Researcher: The target is a bacterial DNA-binding protein, possibly one domain of it: MSKTMRIQSVVGSLGRTIIARLLPGTDMLEGIEETCRQHGVKNGVILCAIGSLSQATFTYPISDASAKVGIVYCDPIVVPGPVEFYGGQGIICQSEQDEYLIHFHASASDESAKVFGGHFLVGNTILATLDLIISEVQDVKMLRLFDEETGFVQFSPER

The starting binder is this nanobody: QVQLVESGGGLVQAGGSLRLSCVVSGSISKWKSAGWYRQAPGKQRELVAAINRFGRTKYVDSVKGRFTISKDNAKKTVYLQMNSLKPEDTADYFCNLLDEVRPFDGVWGQGTQVTVSS

Folding the sequences together gives this model.
Amino acid sequence: MSKTMRIQSVVGSLGRTIIARLLPGTDMLEGIEETCRQHGVKNGVILCAIGSLSQATFTYPISDASAKVGIVYCDPIVVPGPVEFYGGQGIICQSEQDEYLIHFHASASDESAKVFGGHFLVGNTILATLDLIISEVQDVKMLRLFDEETGFVQFSPER
Amino acid sequence: QVQLVESGGGLVQAGGSLRLSCVVSGSISKWKSAGWYRQAPGKQRELVAAINRFGRTKYVDSVKGRFTISKDNAKKTVYLQMNSLKPEDTADYFCNLLDEVRPFDGVWGQGTQVTVSS
């Protein structure tokens, strides 16, 4: 039997770089989305996001043998601030309904220096600052589409 | 916490009309858009129409002029009015709500079957 590599890929390029600061009281994901919208960036990558939060909200996968790919996501976890936000890796995508979908995995710590992280959701409120650098991605569509194989909306890059 | 229940599907002759309803229950602090999707046997699920929280709509070409998406915020309901139905419209129809809490998954209903006979 031959083994087929299971890869979806396209070639794009990096465009403009957005340098921004999110101010106290701003929701992190809403602020990133609005930063992109204000500059006409529909597809992007988060290069840097560091700061502090007055509240953190995230989820992560847990095992579930009955689920289609063996995992489900737990109910949102809320950590009260102050939180030191270390950042992580994120991509800025579009839905088929022409809305922003930001996929952002990151780490942080609480005031006891306990480190945590996961898939960040709405509900992360800026305490002092979030220093933010985003790069535009050009020549591709960064979509998130329903994926029958996994039963989730997944990244589907296209020309 | 959020649940979507579709209704209004059924058997209809070609050229007929149906109105699908998607009732949203539970608490929503913010949502971005709602969409109707369909899936015929052996095919991938495809977007049919979408409406965002400001009322802007989008339709795929195969249904433009025949289908109308709308919402009633007081009833927490999203509608799909389907006119001039064709056998090619036969599918399971699903409602999706894209919200602020789970942006990559959204919330899906269980679907309602539409069958258009010739």

Modeller: All structures and binding outcomes here are computed by a model, not measured.

Researcher: The first round is Asn52Tyr in the binder's CDR2, numbering each chain sequentially. The asparagine only grazes target Glu99. What happens?

Modeller: It is a large predicted loss. The model cannot place the variant reliably, so there are no new contacts to interpret. The ring may be too bulky for this spot.

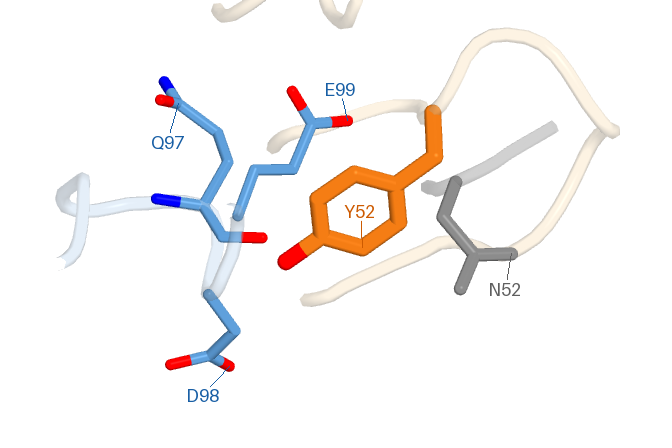
Asn52Tyr, with the old side chain gray, the new one orange, and target Gln97, Asp98 and Glu99 blue. Dashes in these pictures mark polar contacts in a single prediction; the description keeps to bonds found in a majority of the models.

Researcher: In CDR1, Ser33 hydrogen-bonds to target Gln97 and rests against Glu99. What about Ser33Thr?

Modeller: That variant is far less likely to bind, by the model, and has no dependable pose. Threonine keeps the hydroxyl, but its extra methyl may crowd a snug site.

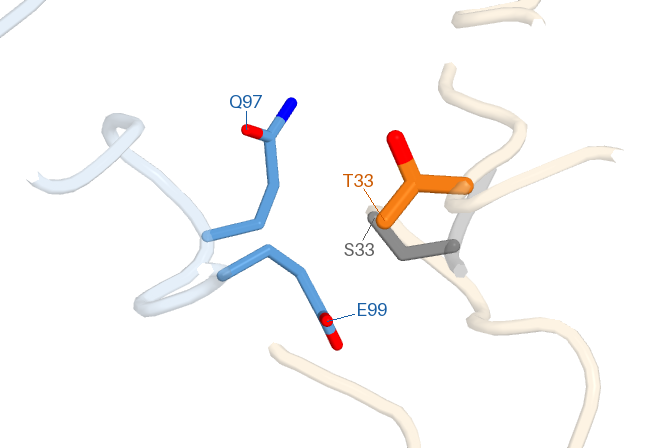
Ser33Thr beside target Gln97 and Glu99.

Researcher: And Ser33Asn, replacing that same partner of target Gln97 and Glu99?

Modeller: It is far inferior to the start by the score, with no convincing placement. Both replacements can hydrogen-bond and both are larger than serine, which suggests size is the constraint.

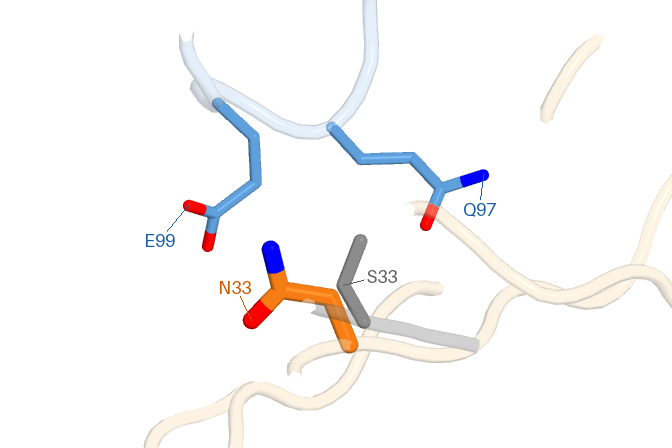
Ser33Asn laid onto the earlier design's pose, with target Gln97 and Glu99.

Researcher: Glu100 in CDR3 lies against target Val122 and close to target Glu30. How does Glu100Gly fare?

Modeller: It is a predicted gain and becomes the running best. Gly100 makes a backbone-to-backbone hydrogen bond with Val122. Removing a negative charge near Glu30 probably relieves repulsion.

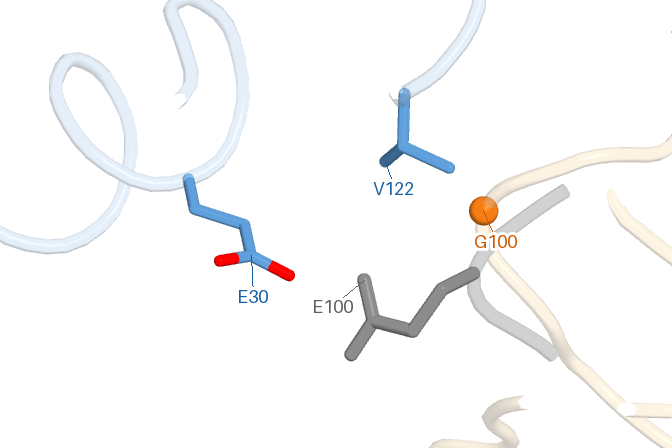
Glu100Gly with target Glu30 and Val122.

Researcher: With Gly100 carried forward, what does Ala50Tyr do? This CDR2 alanine sits against target Gln97.

Modeller: It is predicted to be severely damaging, and no trustworthy complex emerges. A space that suits a methyl group probably cannot take an aromatic ring.

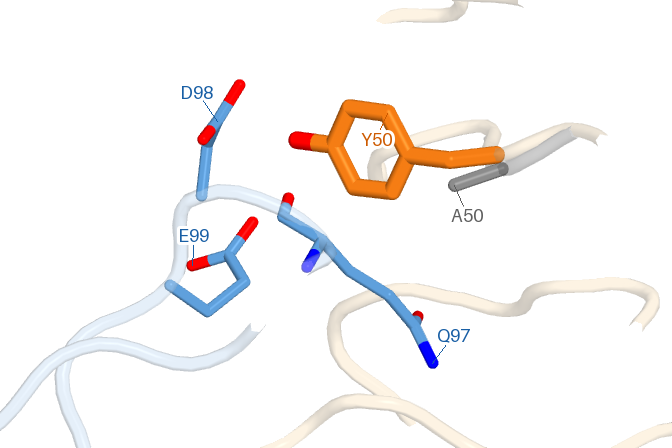
Ala50Tyr laid onto the earlier design's pose, with target Gln97, Asp98 and Glu99.

Researcher: Val101 in CDR3 brushes target Pro76, Leu121 and Val122. What comes of Val101Leu?

Modeller: The change is predicted to be tolerated, about level with the running best, and is not kept. Leucine brushes the same residues, while binder Pro103 gains contact with target His119. Position 101 seems too loosely engaged for an extra carbon to matter.

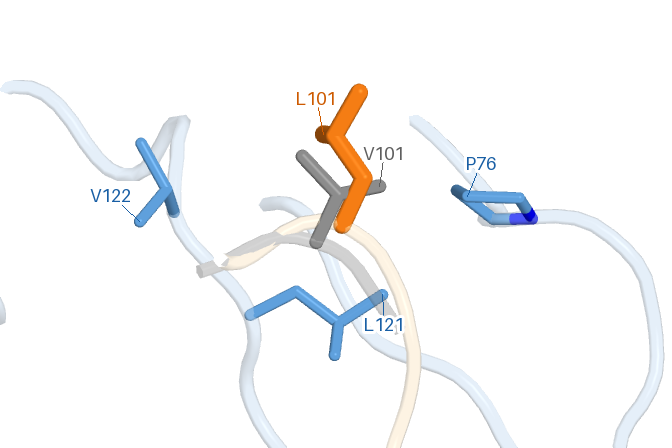
Val101Leu with target Pro76, Leu121 and Val122.

Researcher: Gly35 in CDR1 has only marginal contact with target Gln97. How about Gly35Gln?

Modeller: That is a much poorer predicted binder, whose position on the target is uncertain. A long side chain may intrude on the space Gln97 occupies.

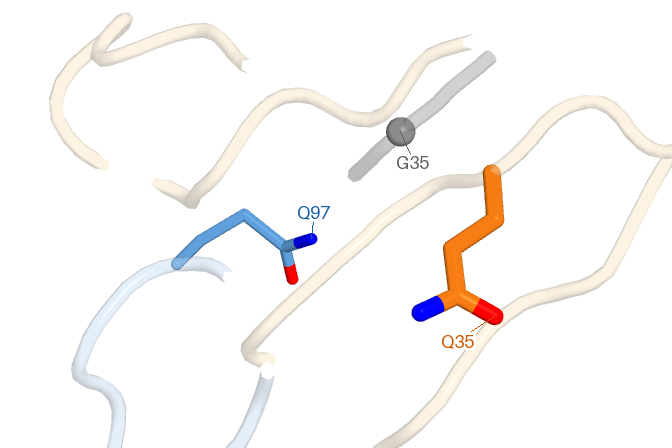
Gly35Gln beside target Gln97.

Researcher: And Gly35Val, at the same glycine skirting target Gln97?

Modeller: Another large predicted loss, again without a reliable pose. Since polar and hydrophobic replacements both fare badly, the likely problem is lack of room, or a backbone that needs glycine.

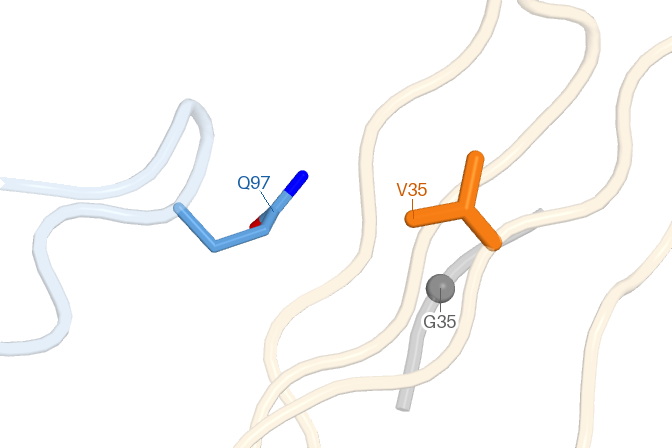
Gly35Val beside target Gln97.

Researcher: Asn96 in CDR3 hydrogen-bonds to target Gln97. What follows from Asn96Gln?

Modeller: The variant is inferior to the running best by the score. Glutamine still bonds to Gln97, and binder Val101 and Pro103 gain packing against target Leu121 and His119, respectively. These contacts do not explain the drop, though the longer amide might fit with some strain.

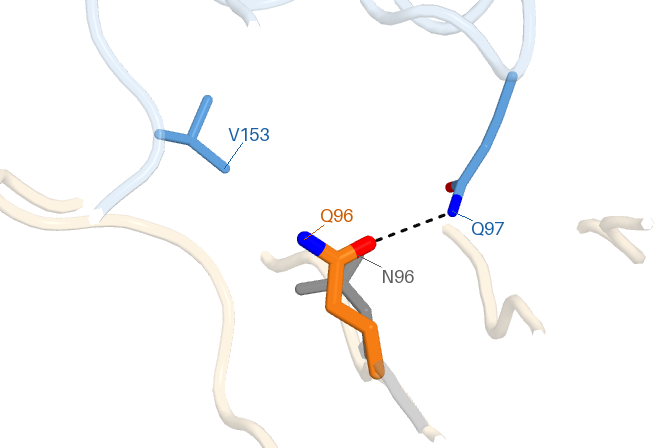
Asn96Gln with target Gln97 and Val153.

Researcher: This round puts Asn52Tyr on the design carrying Gly100. The binder's asparagine still just reaches target Glu99. What is the result?

Modeller: By the model, it is much less likely to bind, and it cannot be placed with confidence. The change in CDR3 apparently does nothing to make room for tyrosine in CDR2.

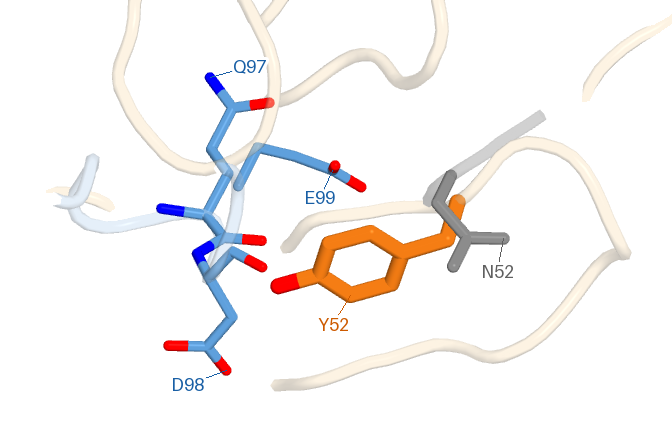
Asn52Tyr laid onto the earlier design's pose, with target Gln97, Asp98 and Glu99.

Researcher: Leu98 in CDR3 nestles against target Gln97 and Glu99. What about Leu98Val?

Modeller: It is predicted to be damaging. Valine only skims those residues and target Leu101, although the backbone of binder Gly35 gains a hydrogen bond to Gln97. Leucine's longer reach probably fills space that valine leaves empty.

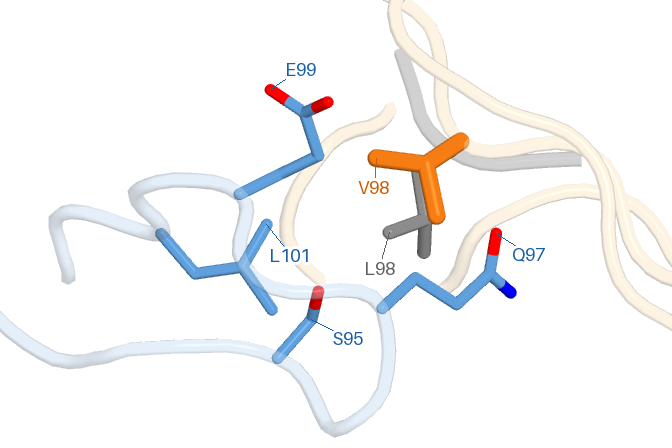
Leu98Val with target Ser95, Gln97, Glu99 and Leu101.

Researcher: Arg102 in CDR3 makes glancing contact with target Leu121. How does Arg102Lys compare?

Modeller: It gives a poorer predicted binder. Lysine keeps the charge and the glancing contact, but framework Trp108 loses its packing against target Phe146. The effect may be indirect, through the way the loop sits.

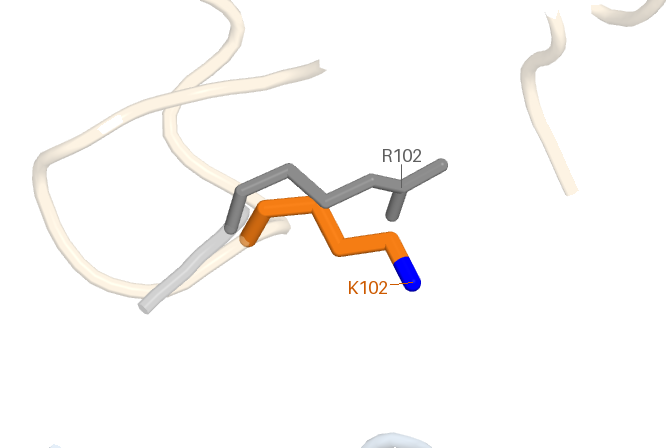
Arg102Lys, with no target residue close enough to be drawn.

Researcher: Binder Gly100 has its backbone hydrogen bond to target Val122. What does Gly100Ser do?

Modeller: The two are about equal by the score, so glycine stays. Serine packs against Val122 in place of that bond, and framework Tyr37 gains packing against target Gln97. This suggests that being rid of glutamate matters more than the backbone bond itself.

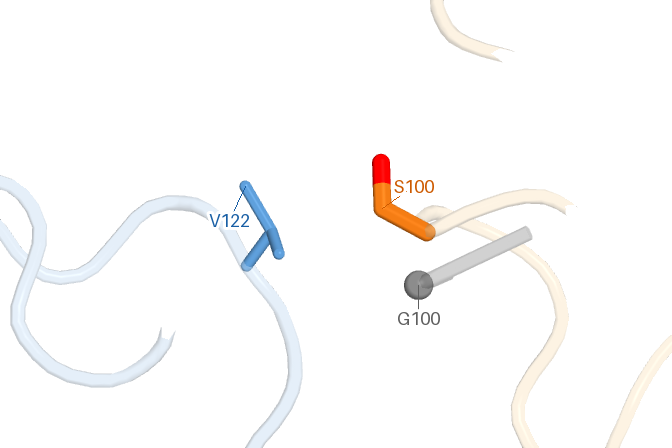
Gly100Ser beside target Val122.

Researcher: In the running best, Asp105 of CDR3 lightly touches target Val153. What happens with Asp105Gly?

Modeller: It is predicted to be advantageous and joins Gly100 in the running best. Glycine itself only grazes target Leu101 and Val153, but binder Phe104 gains a backbone-to-backbone hydrogen bond with Val153, and Pro103 settles against target His119. Glycine's flexibility and small size plausibly let the loop lie closer.

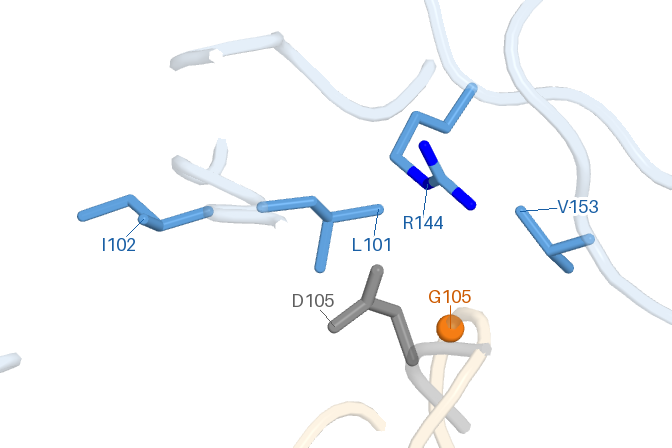
Asp105Gly with target Leu101, Ile102, Arg144 and Val153.

Researcher: With both glycines in place, how does Val101Leu fare? The binder's valine still skims target Pro76, Leu121 and Val122.

Modeller: It is about as likely to bind, by the model, so valine stays. Leucine makes the same faint contacts, and binder Ser33 gains packing against target Gln97. This loosely held position appears to accept either residue.

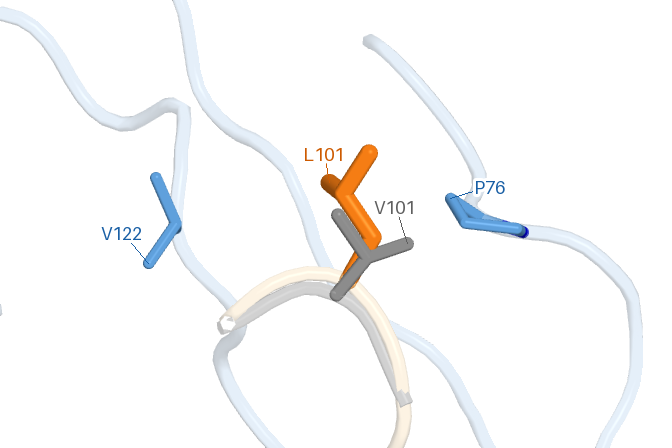
Val101Leu with target Pro76 and Val122.

Researcher: And Gly105Thr, where the binder's glycine just meets target Leu101 and Val153?

Modeller: That is a large predicted loss. Threonine grazes only Val153. Binder Gln39 loses its hydrogen bond to target Glu148, Arg45 comes off target Phe146, and Leu98 shifts its packing from target Gln97 to Leu101. Binder Ser33 gains packing against target Gln97 and Asn52 a hydrogen bond to target Glu99, evidently too little to compensate. A branched residue may reshape the loop and displace the framework.

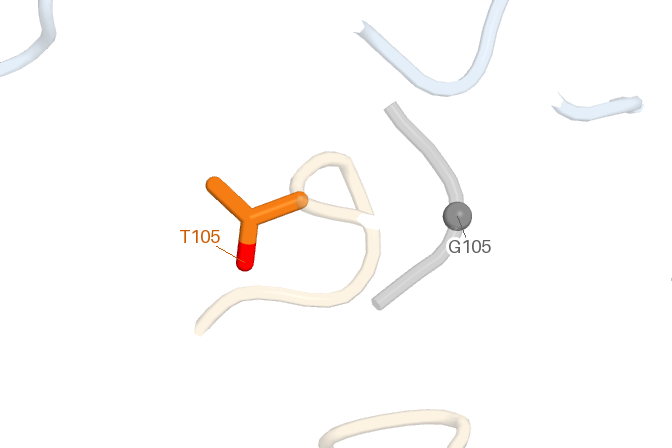
Gly105Thr, with the old binder laid onto the new pose and no target residue close enough to be drawn.

Researcher: Which design is best overall?

Modeller: The one carrying Glu100Gly and Asp105Gly. It is a far better predicted binder than the start, with a moderately confident modelled interface: QVQLVESGGGLVQAGGSLRLSCVVSGSISKWKSAGWYRQAPGKQRELVAAINRFGRTKYVDSVKGRFTISKDNAKKTVYLQMNSLKPEDTADYFCNLLDGVRPFGGVWGQGTQVTVSS

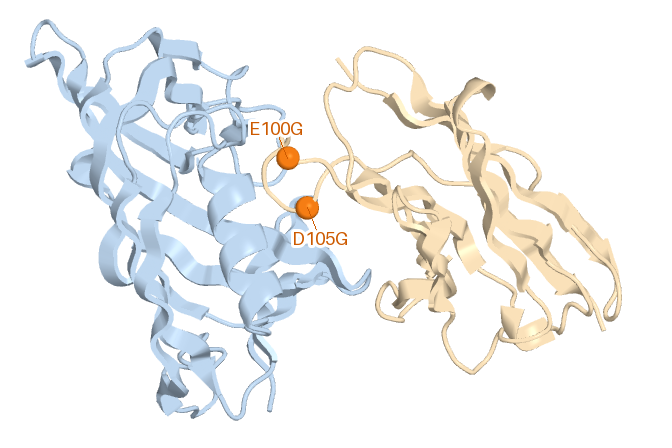
The final complex, with the target pale blue, the binder pale orange, and Glu100Gly and Asp105Gly marked by orange spheres.

Researcher: What does this target want from a binder?

Modeller: The predictions favor a close fit around target Gln97, with hydrogen bonds from binder Ser33, Tyr37 and Asn96 and packing from Ala50 and Leu98. That means small residues at binder positions 33, 35 and 50, the shorter amide at 96 and leucine's reach at 98.

Around this center, binder Lys30, Lys32 and Lys58 form modelled salt bridges with target Glu30, Glu33 and Asp98, respectively. In the framework, Gln39 bonds to target Glu148, Leu47 meets target Glu96, and Arg45 and Trp108 lie against target Phe146. No round changes these residues or Tyr37, so their value is inferred from contacts alone.

In CDR3, the predictions favor a small, uncharged residue at 100, valine or leucine at 101, arginine over lysine at 102, and glycine at 105. In that arrangement, binder Pro103 packs against target Tyr73 and His119, while Phe104 meets target Tyr73 and Phe152 and bonds to the backbone of Val153. They argue against extra bulk near target Gln97, tyrosine at binder position 52, a negative charge beside target Glu30, and aspartate or especially threonine at binder position 105.